Minibinder design against an Aeromonadaceae tyrosine phosphatase domain

Target, a tyrosine-specific protein phosphatase domain-containing protein from Aeromonadaceae (possibly one domain of it): MSVSSHPCWSLPVAQGTLLLTPCPGTQGVALSESLSQLKASGATAVITLMTEAELSHEGLQGFSSAVQAAGLDWFHLPVPDDDLPGADFDLAWHACGAELLQRLQSGDTLALHCKGGSGRTGLVAAKLMLAAGYTAEDAISAIQALRPKAFSHPAQRSYILNSVNS

Starting binder, a 67-residue minibinder: QQLLKRLTKAQARKIRRQLRKSLRNRKKAAKAIKKSGSAKAIRQYKFAQIHVRYYRRQLRRYAAQNQ

In silico complex, binder last:
Amino acid sequence: MSVSSHPCWSLPVAQGTLLLTPCPGTQGVALSESLSQLKASGATAVITLMTEAELSHEGLQGFSSAVQAAGLDWFHLPVPDDDLPGADFDLAWHACGAELLQRLQSGDTLALHCKGGSGRTGLVAAKLMLAAGYTAEDAISAIQALRPKAFSHPAQRSYILNSVNS
Amino acid sequence: QQLLKRLTKAQARKIRRQLRKSLRNRKKAAKAIKKSGSAKAIRQYKFAQIHVRYYRRQLRRYAAQNQ
Repeated sequence: MSVSSHPCWSLPVAQGTLLLTPCPGTQGVALSESLSQLKASGATAVITLMTEAELSHEGLQGFSSAVQAAGLDWFHLPVPDDDLPGADFDLAWHACGAELLQRLQSGDTLALHCKGGSGRTGLVAAKLMLAAGYTAEDAISAIQALRPKAFSHPAQRSYILNSVNS
Repeated sequence: QQLLKRLTKAQARKIRRQLRKSLRNRKKAAKAIKKSGSAKAIRQYKFAQIHVRYYRRQLRRYAAQNQ
């Protein structure tokens, strides 16, 4: 009947937008088509929080090539499933976090995903909002308004609150 | 503050549009709260209010940088 849509939720951050979304290619829409739909929604880049092992487990080998073929920039900031950002995330954040913020401040739209688009996605969305000058409470509340399951675990909330003070 | 990013005229226009949208959304959510009191309407009010505050702060910074 109708063409399937890859789900996403639009979150204004600074002068730009984060599209909060589950992993392209895992929601009943093929990988290339879901990336095309994110681009049609205004995305210029995709931020992937899944590890390479997770992408491989989902049968999405060549994920970075698919993003490039869709005309999107790719940023990989891996966070282990069901865990908090660790050393690999911190290294990637150090390398590209300032550029991600600058893109948002310049009015860009960035797609941000993990597997389900709420847990790890909410954490990193909040981290970008803190960098843009939102308070932790406001960041968490804004994300939960779009993704009610975000910050379901107390450790996720604590991680963001402690990031303000570090 | 000196470290704050200088806003361009185009960015300020975008922020004004974003502020207007947030104000409309806040008004819509407030009406929905009065009618139903639903958790969804309350969340949408909070979302809009966060952004009204944020965008007003940005526009105050823009006005100040041009003085």

The target site was built mainly from helical residues (Q105, S106, A132, D138, S141, A142, A145, L146), edged by P12 and by loop residues A14, Q15, G107, G133, Y134 and T135. It was mostly greasy, with one acid, D138, and several exposed backbone groups. The starting binder met it chiefly through its second helix. There F47 sat against the target's L11, P12, A142, A145 and L146, I50 covered Y134, D138, S141 and A142, R53 paired with D138, and Y54 lay on A14 and Y134. The structures were all modelled, and the calls on binding were predictions too, so any of them may be mistaken.

Round 1. With R53->Q + Y54->P, the binder was predicted to rank far below the incumbent. Both positions are on helix 2. R53 had made a salt bridge with the target's D138, while Y54 had packed on A14 and Y134 and hydrogen-bonded to the backbone of A132. The variant could not be placed reliably, so its new contacts are unknown. Proline disrupts helices and glutamine carries no charge, so either change could plausibly have hurt. The incumbent stayed.

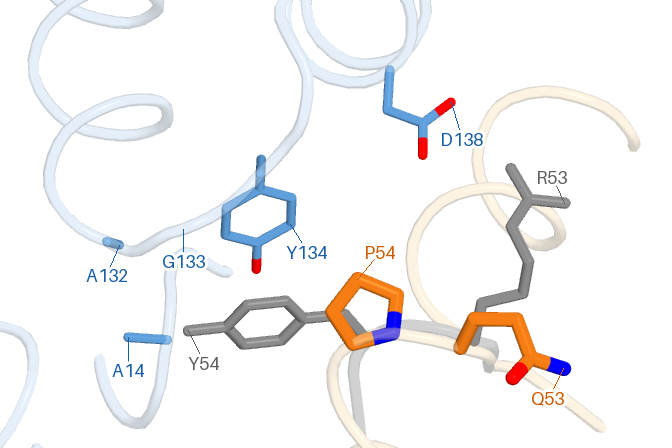
Old side chains in gray and new ones in orange for R53->Q + Y54->P, with the variant laid onto the earlier pose and target residues A14, A132, G133, Y134 and D138 in blue. The close-ups each come from a single predicted structure, whose polar contacts are dashed; a bond that most other predictions lack is treated as absent in the text.

Round 2. F47->H + I50->V was predicted to be strongly unfavorable for binding. On helix 2, F47 had filled a greasy patch of the target formed by L11, P12, A142, A145 and L146, and I50 had covered Y134, D138, S141 and A142. No trustworthy pose came back for the variant. Histidine is more polar than phenylalanine and probably suited that patch poorly, whereas I50->V was a mild trim. The incumbent stayed.

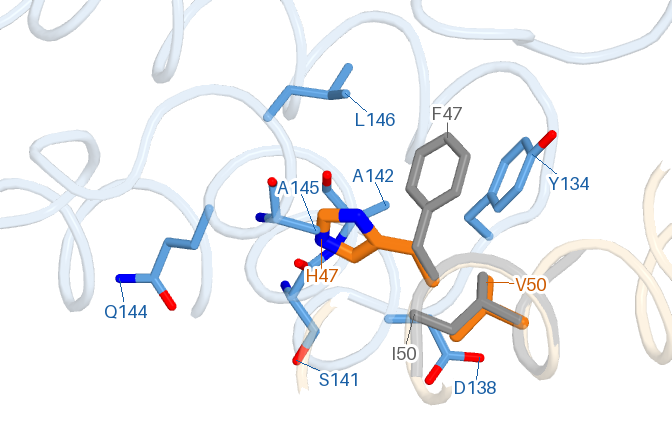
F47->H + I50->V laid onto the earlier pose, with target residues Y134, D138, S141, A142, Q144, A145 and L146.

Round 3. Binding strength for the Q18->N + K46->I variant was predicted to be higher than for the incumbent. Q18, on helix 1, had only grazed the target's A14, Q15 and G16, and N18 still just touched Q15. K46, on helix 2, had held no lasting contact, but I46 settled on A145. R57 also gained a hydrogen bond to the backbone of G133. A greasy side chain probably suits the alanine better than a charged one. This pair became the incumbent.

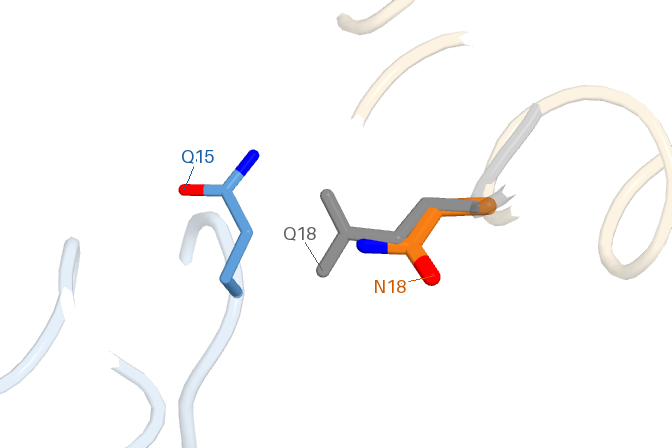
Q18->N, with the old binder laid onto the new pose and target residue Q15 shown.

Round 4. K14->A + Y54->D came next, and the predicted call was that it sharply reduced binding. K14, on helix 1, had lain along the target's Q15. Y54 had packed on A14, A132, G133 and Y134 and hydrogen-bonded to the backbone of A132. The variant's pose was too uncertain to read. Aspartate is small and charged, so it likely could not replace the tyrosine's broad aromatic surface, though the loss of K14 may have contributed. The incumbent stayed.

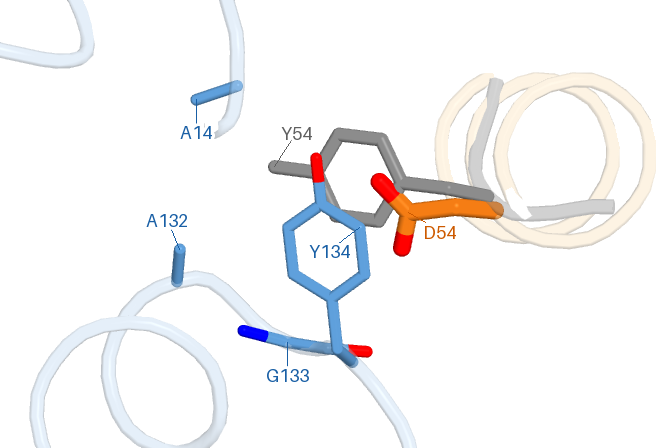
Y54->D laid onto the earlier pose, with target residues A14, A132, G133 and Y134.

Round 5. With I50->R + R57->T, the binder was predicted to rank far below the incumbent. I50 had packed on the target's Y134, D138, S141 and A142, and R57 had hydrogen-bonded to the backbone of G133. The model gave no dependable placement for the new side chains. A long, charged arginine was probably a poor stand-in for isoleucine against the alanine and tyrosine, despite D138 nearby. The share owed to R57->T cannot be separated. The incumbent stayed.

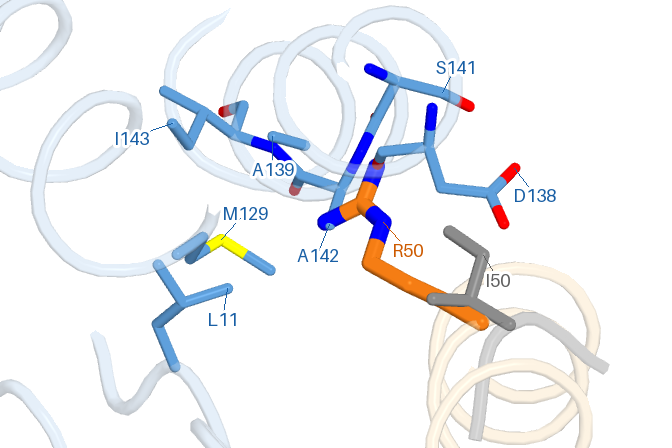
I50->R laid onto the earlier pose, with target residues L11, M129, D138, A139, S141, A142 and I143.

Round 6. I46->K + I50->S was predicted to be unfavorable for binding. I46 had packed on the target's A145, while K46 only brushed S141. I50 had covered Y134, D138, S141 and A142, but S50 kept just D138, with a hydrogen bond to its backbone. F47 regained A145, while L3 and L4 in the N-terminal loop let go of A98 and A132. Two greasy side chains had become polar, which likely cost more than the new hydrogen bond returned. The incumbent stayed.

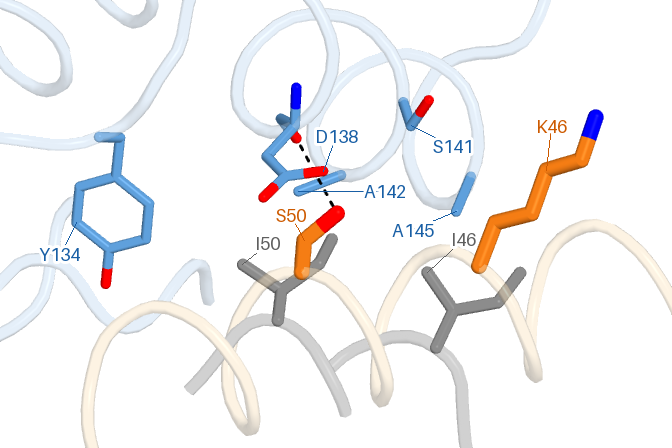
I46->K + I50->S, with target residues Y134, D138, S141, A142 and A145.

Round 7. Binding strength for the I50->R + Y54->W variant was predicted to be far lower than for the incumbent. I50 had packed on the target's Y134, D138, S141 and A142, and Y54 on A14, A132, G133 and Y134, with its hydrogen bond to the backbone of A132. The variant's pose was again unreliable. Charge at position 50 is a plausible cause, but tryptophan is also bulkier than tyrosine, and this pair cannot apportion the blame. The incumbent stayed.

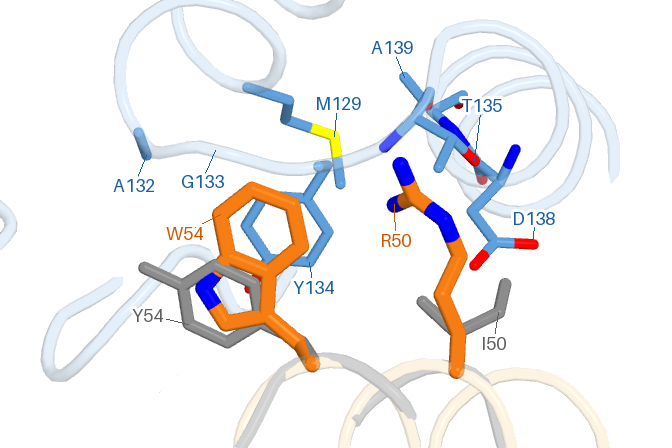
I50->R + Y54->W laid onto the earlier pose, with target residues M129, A132, G133, Y134, T135, D138 and A139.

Round 8. L4->I + Y54->M was tried, and the predicted call was that it did next to nothing to binding. L4, in the N-terminal loop, had packed on the target's A132, a contact I4 lost. M54 kept G133 and Y134 but gave up A14, A132 and the hydrogen bond to the backbone of A132. K14 let go of Q15, I50 of A142 and H51 of the P12 backbone, while Y55 picked up a hydrogen bond to Q15. Methionine is at least greasy, which may have softened the loss. The incumbent stayed.

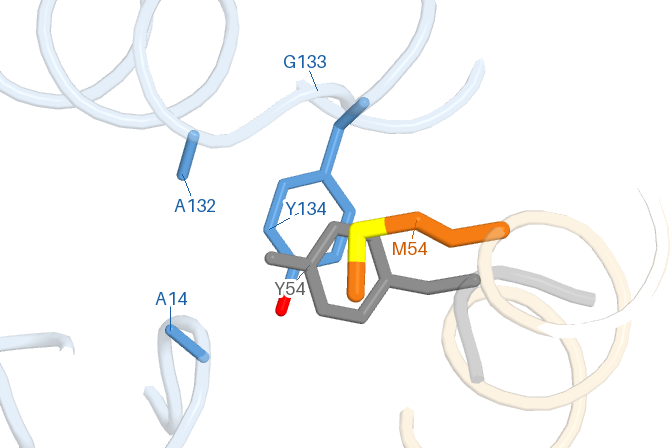
Y54->M, with target residues A14, A132, G133 and Y134.

Round 9. With H51->W + Y55->L, the binder was predicted to rank below the incumbent. H51, on helix 2, had packed on the target's P12 and Y134 and hydrogen-bonded to Y134 and to the P12 backbone, whereas W51 packed only on A14. Y55 had hydrogen-bonded to the backbone of A14, and L55 held nothing steady. Y54 lost its contacts with A132, while R57 gained a salt bridge with D138. Both new side chains lacked the hydrogen bonds of the old, a likely part of the cost. The incumbent stayed.

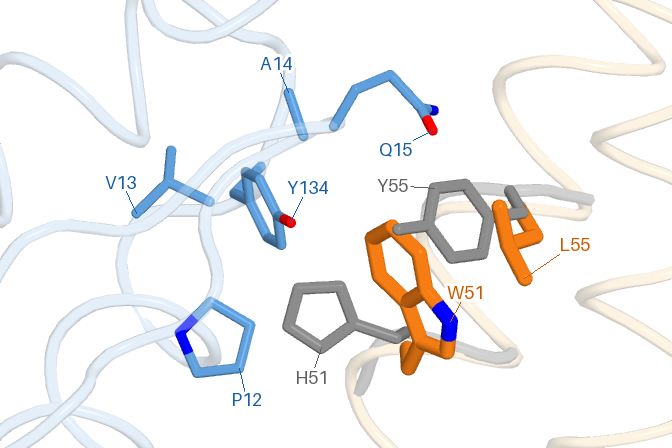
H51->W + Y55->L, with target residues P12, V13, A14, Q15 and Y134.

Round 10. I46->F + H51->I was predicted to be neutral for binding. F46 packed on the target's S141, A142 and A145, where I46 had reached only A145. I51 merely skimmed A14 and Y134, giving up H51's packing on P12 and Y134 and its hydrogen bonds to Y134 and the P12 backbone. R43 also lost A145, and F47 lost L11. The larger aromatic at 46 may have offset what went missing at 51. The incumbent stayed.

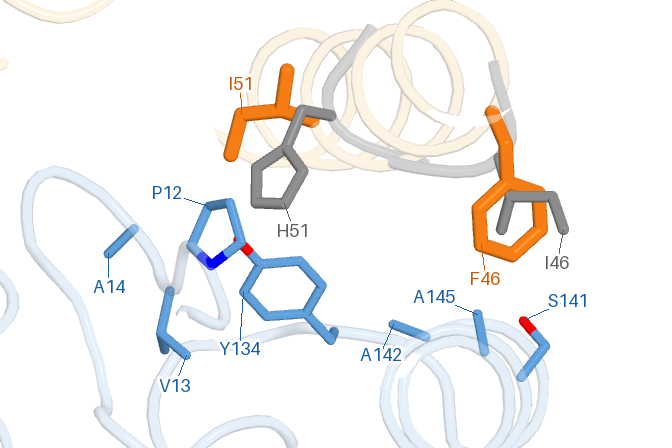
I46->F + H51->I, with target residues P12, V13, A14, Y134, S141, A142 and A145.

Round 11. Binding strength for the Y54->N + Y55->R variant was predicted to be far lower than for the incumbent. Y54 had packed on the target's A14, A132, G133 and Y134 and hydrogen-bonded to the A132 backbone, and Y55 had hydrogen-bonded to the backbone of A14. The model could not settle on a pose for the replacement pair. Two aromatics had been exchanged for polar side chains, probably stripping away packing surface. The incumbent stayed.

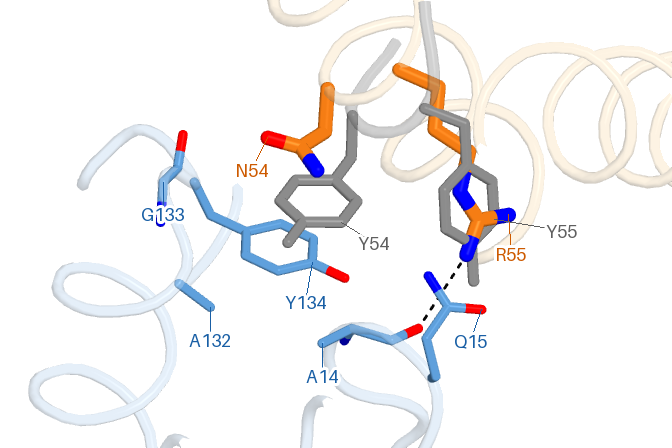
Y54->N + Y55->R laid onto the earlier pose, with target residues A14, Q15, A132, G133 and Y134.

Round 12. L3->F + I50->V was next, and the predicted call was that it enhanced binding. In the N-terminal loop, L3 had packed on the target's A98 and L101, and F3 spread across W93, G97, A98, L101 and A131. V50 kept Y134 and D138 but released S141 and A142. The larger aromatic at position 3 probably gained more than the shorter valine gave away. This pair became the incumbent.

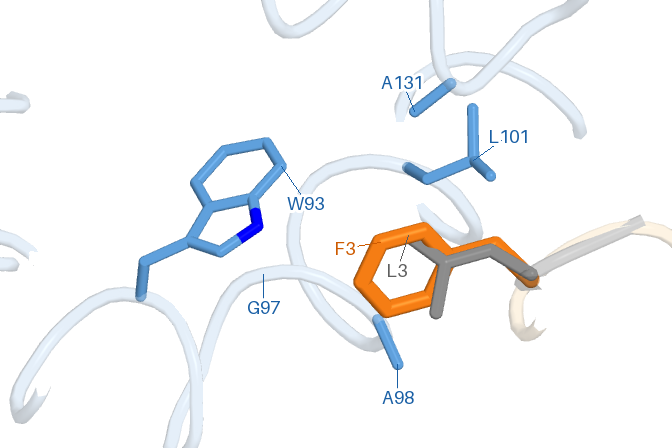
L3->F, with target residues W93, G97, A98, L101 and A131.

Round 13. With V50->Y + R53->K, the binder was predicted to rank far below the incumbent. Y50 packed on the target's M129, Y134, D138 and A142 and hydrogen-bonded to the P12 backbone, more than V50 had managed with Y134 and D138. K53 kept the salt bridge with D138. Elsewhere, K14 lost Q15 and I46 lost S141 and A145, while H51 gained a hydrogen bond to the A14 backbone. The contacts do not account for so large a drop. The incumbent stayed.

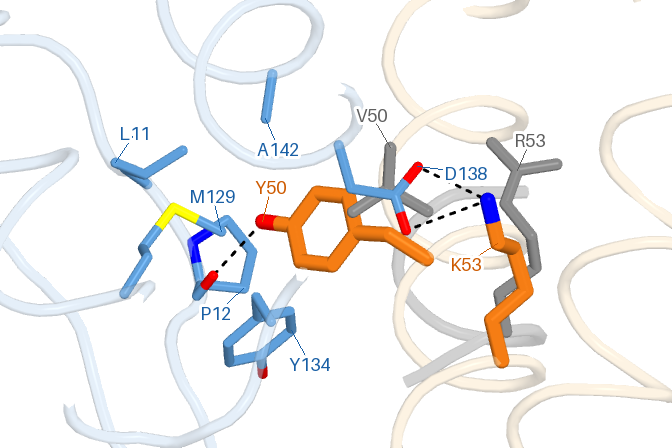
V50->Y + R53->K, with target residues L11, P12, M129, Y134, D138 and A142.

Round 14. F47->H + Y54->R was predicted to be strongly unfavorable for binding. F47 had packed on the target's L11, P12, A142 and L146, and Y54 had packed on A14, A132, G133 and Y134 and hydrogen-bonded to the A132 backbone. The variant yielded no pose worth interpreting. Both changes put a more polar side chain against largely greasy surface, a likely problem, though neither was tested alone. The incumbent stayed.

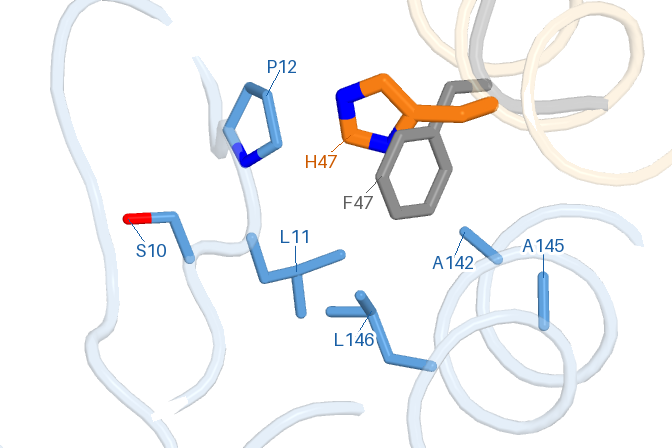
F47->H laid onto the earlier pose, with target residues S10, L11, P12, A142, A145 and L146.

Round 15. Binding strength for the F47->I + H51->Q variant was predicted to be higher than for the incumbent. I47 kept the target's P12 and L146 but dropped L11 and A142. Q51 kept its packing on P12 and Y134 and the hydrogen bond to Y134, losing only the one to the P12 backbone. F3 also let go of G97. The contact changes were mostly losses, so they do not explain the gain. This pair became the incumbent.

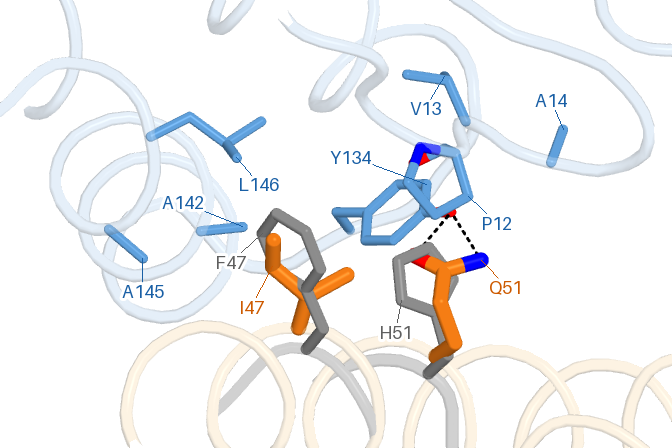
F47->I + H51->Q, with target residues P12, V13, A14, Y134, A142, A145 and L146.

Round 16. Y54->L + R57->S followed, and the predicted call was that it reduced binding. L54 still packed on the target's A14, G133 and Y134, but it lost A132 and the hydrogen bond to that residue's backbone. R57 had hydrogen-bonded to the backbone of G133, and S57 held no steady contact. Leucine cannot make a side-chain hydrogen bond, and serine is much shorter than arginine, so both losses may have counted. The incumbent stayed.

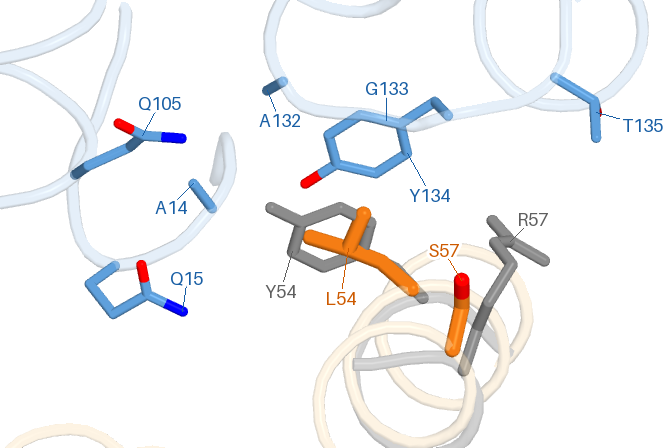
Y54->L + R57->S, with target residues A14, Q15, Q105, A132, G133, Y134 and T135.

Round 17. With Q11->L + K14->R, the binder was predicted to rank alongside the incumbent. Both positions are on helix 1. Q11 had no lasting contact in the incumbent, and L11 packed on the target's Q15. R14 kept K14's packing on Q15 and added a hydrogen bond to the backbone of S106. Arginine preserved the positive charge, which fits the mild result, but the added contacts brought no predicted gain. The incumbent stayed.

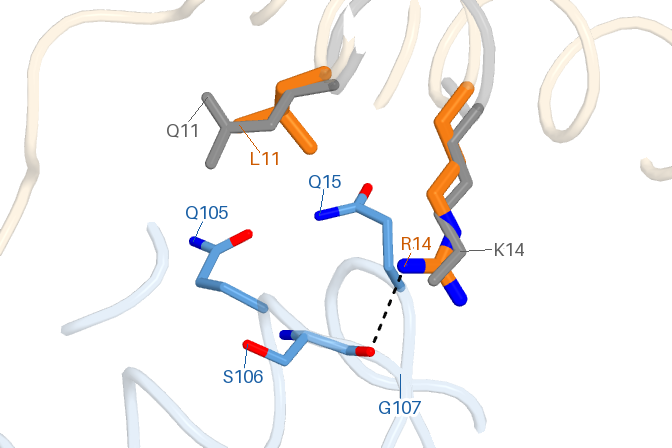
Q11->L + K14->R, with target residues Q15, Q105, S106 and G107.

Round 18. K14->R + Y55->L was predicted to be neutral for binding. R14 again packed on the target's Q15 and hydrogen-bonded to the backbones of Q105 and S106. L55 lost Y55's hydrogen bond to the A14 backbone and only grazed A14 and Q15. Q51 picked up a hydrogen bond to that same A14 backbone, and Y54 gained one to Q105. The new polar contacts may have balanced the lost one. The incumbent stayed.

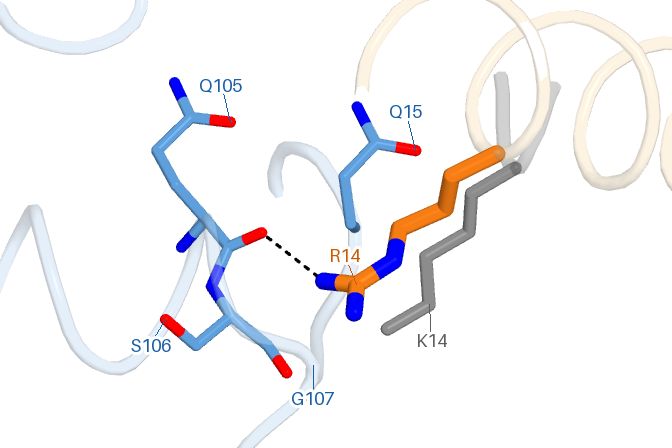
K14->R, with target residues Q15, Q105, S106 and G107.

Round 19. Binding strength for the I47->M + Q51->I variant was predicted to be lower than for the incumbent. M47 packed on the target's L11, P12, A142 and L146, beyond I47's P12 and L146. I51 kept P12 but lost Q51's packing on Y134 and its hydrogen bond there. Isoleucine cannot replace that hydrogen bond, which may be part of the cost, though the two changes were never separated. The incumbent stayed.

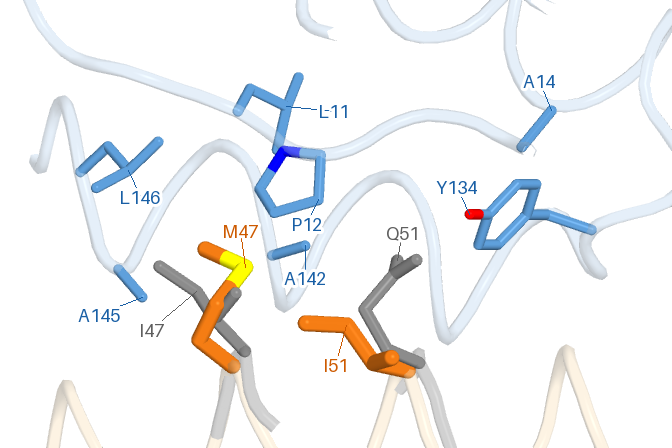
I47->M + Q51->I, with target residues L11, P12, A14, Y134, A142, A145 and L146.

The best design overall was therefore the round 15 variant, which carries Q18->N, K46->I, L3->F, I50->V, F47->I and H51->Q and was predicted to bind far better than the start.

Final binder: QQFLKRLTKAQARKIRRNLRKSLRNRKKAAKAIKKSGSAKAIRQYIIAQVQVRYYRRQLRRYAAQNQ

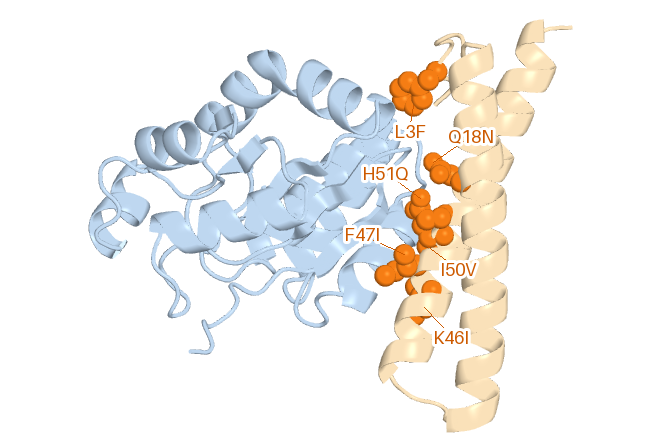
The whole final complex, with the target in pale blue, the binder in pale orange and the side chains that differ from the start as orange spheres.

The predictions favor a binder that lays one greasy, partly aromatic helix face on this target and places a few polar groups at its edges. Position 47 needs a hydrophobic side chain against P12 and L146. Isoleucine and phenylalanine both served, while histidine sat in two badly losing pairs. Position 50 wants a compact aliphatic, valine or isoleucine, facing Y134 and D138. Serine, arginine and tyrosine all appeared in losing pairs. At 46, isoleucine or phenylalanine looks better than lysine beside A145.

Position 54 favors tyrosine, which packs around A14, A132, G133 and Y134 and reaches the A132 backbone. Methionine was tolerated once, but proline, aspartate, asparagine, arginine, tryptophan and leucine all came in losing pairs. Position 51 suits glutamine, which packs on P12 and hydrogen-bonds to Y134. Isoleucine there gave one neutral and one losing pair.

Arginine is the safer choice at 53, opposite D138, and at 57, near the G133 backbone, though no replacement at either was tested alone. Lysine and arginine look interchangeable at 14, beside Q15. Position 55 tolerated leucine in one pair but not in another. Phenylalanine at 3 appears to add useful packing around W93 and L101. Above all, avoid placing charge at 47, 50 or 54 or proline within helix 2, and do not assume that more contacts mean tighter predicted binding: rounds 13 and 15 both ran against that.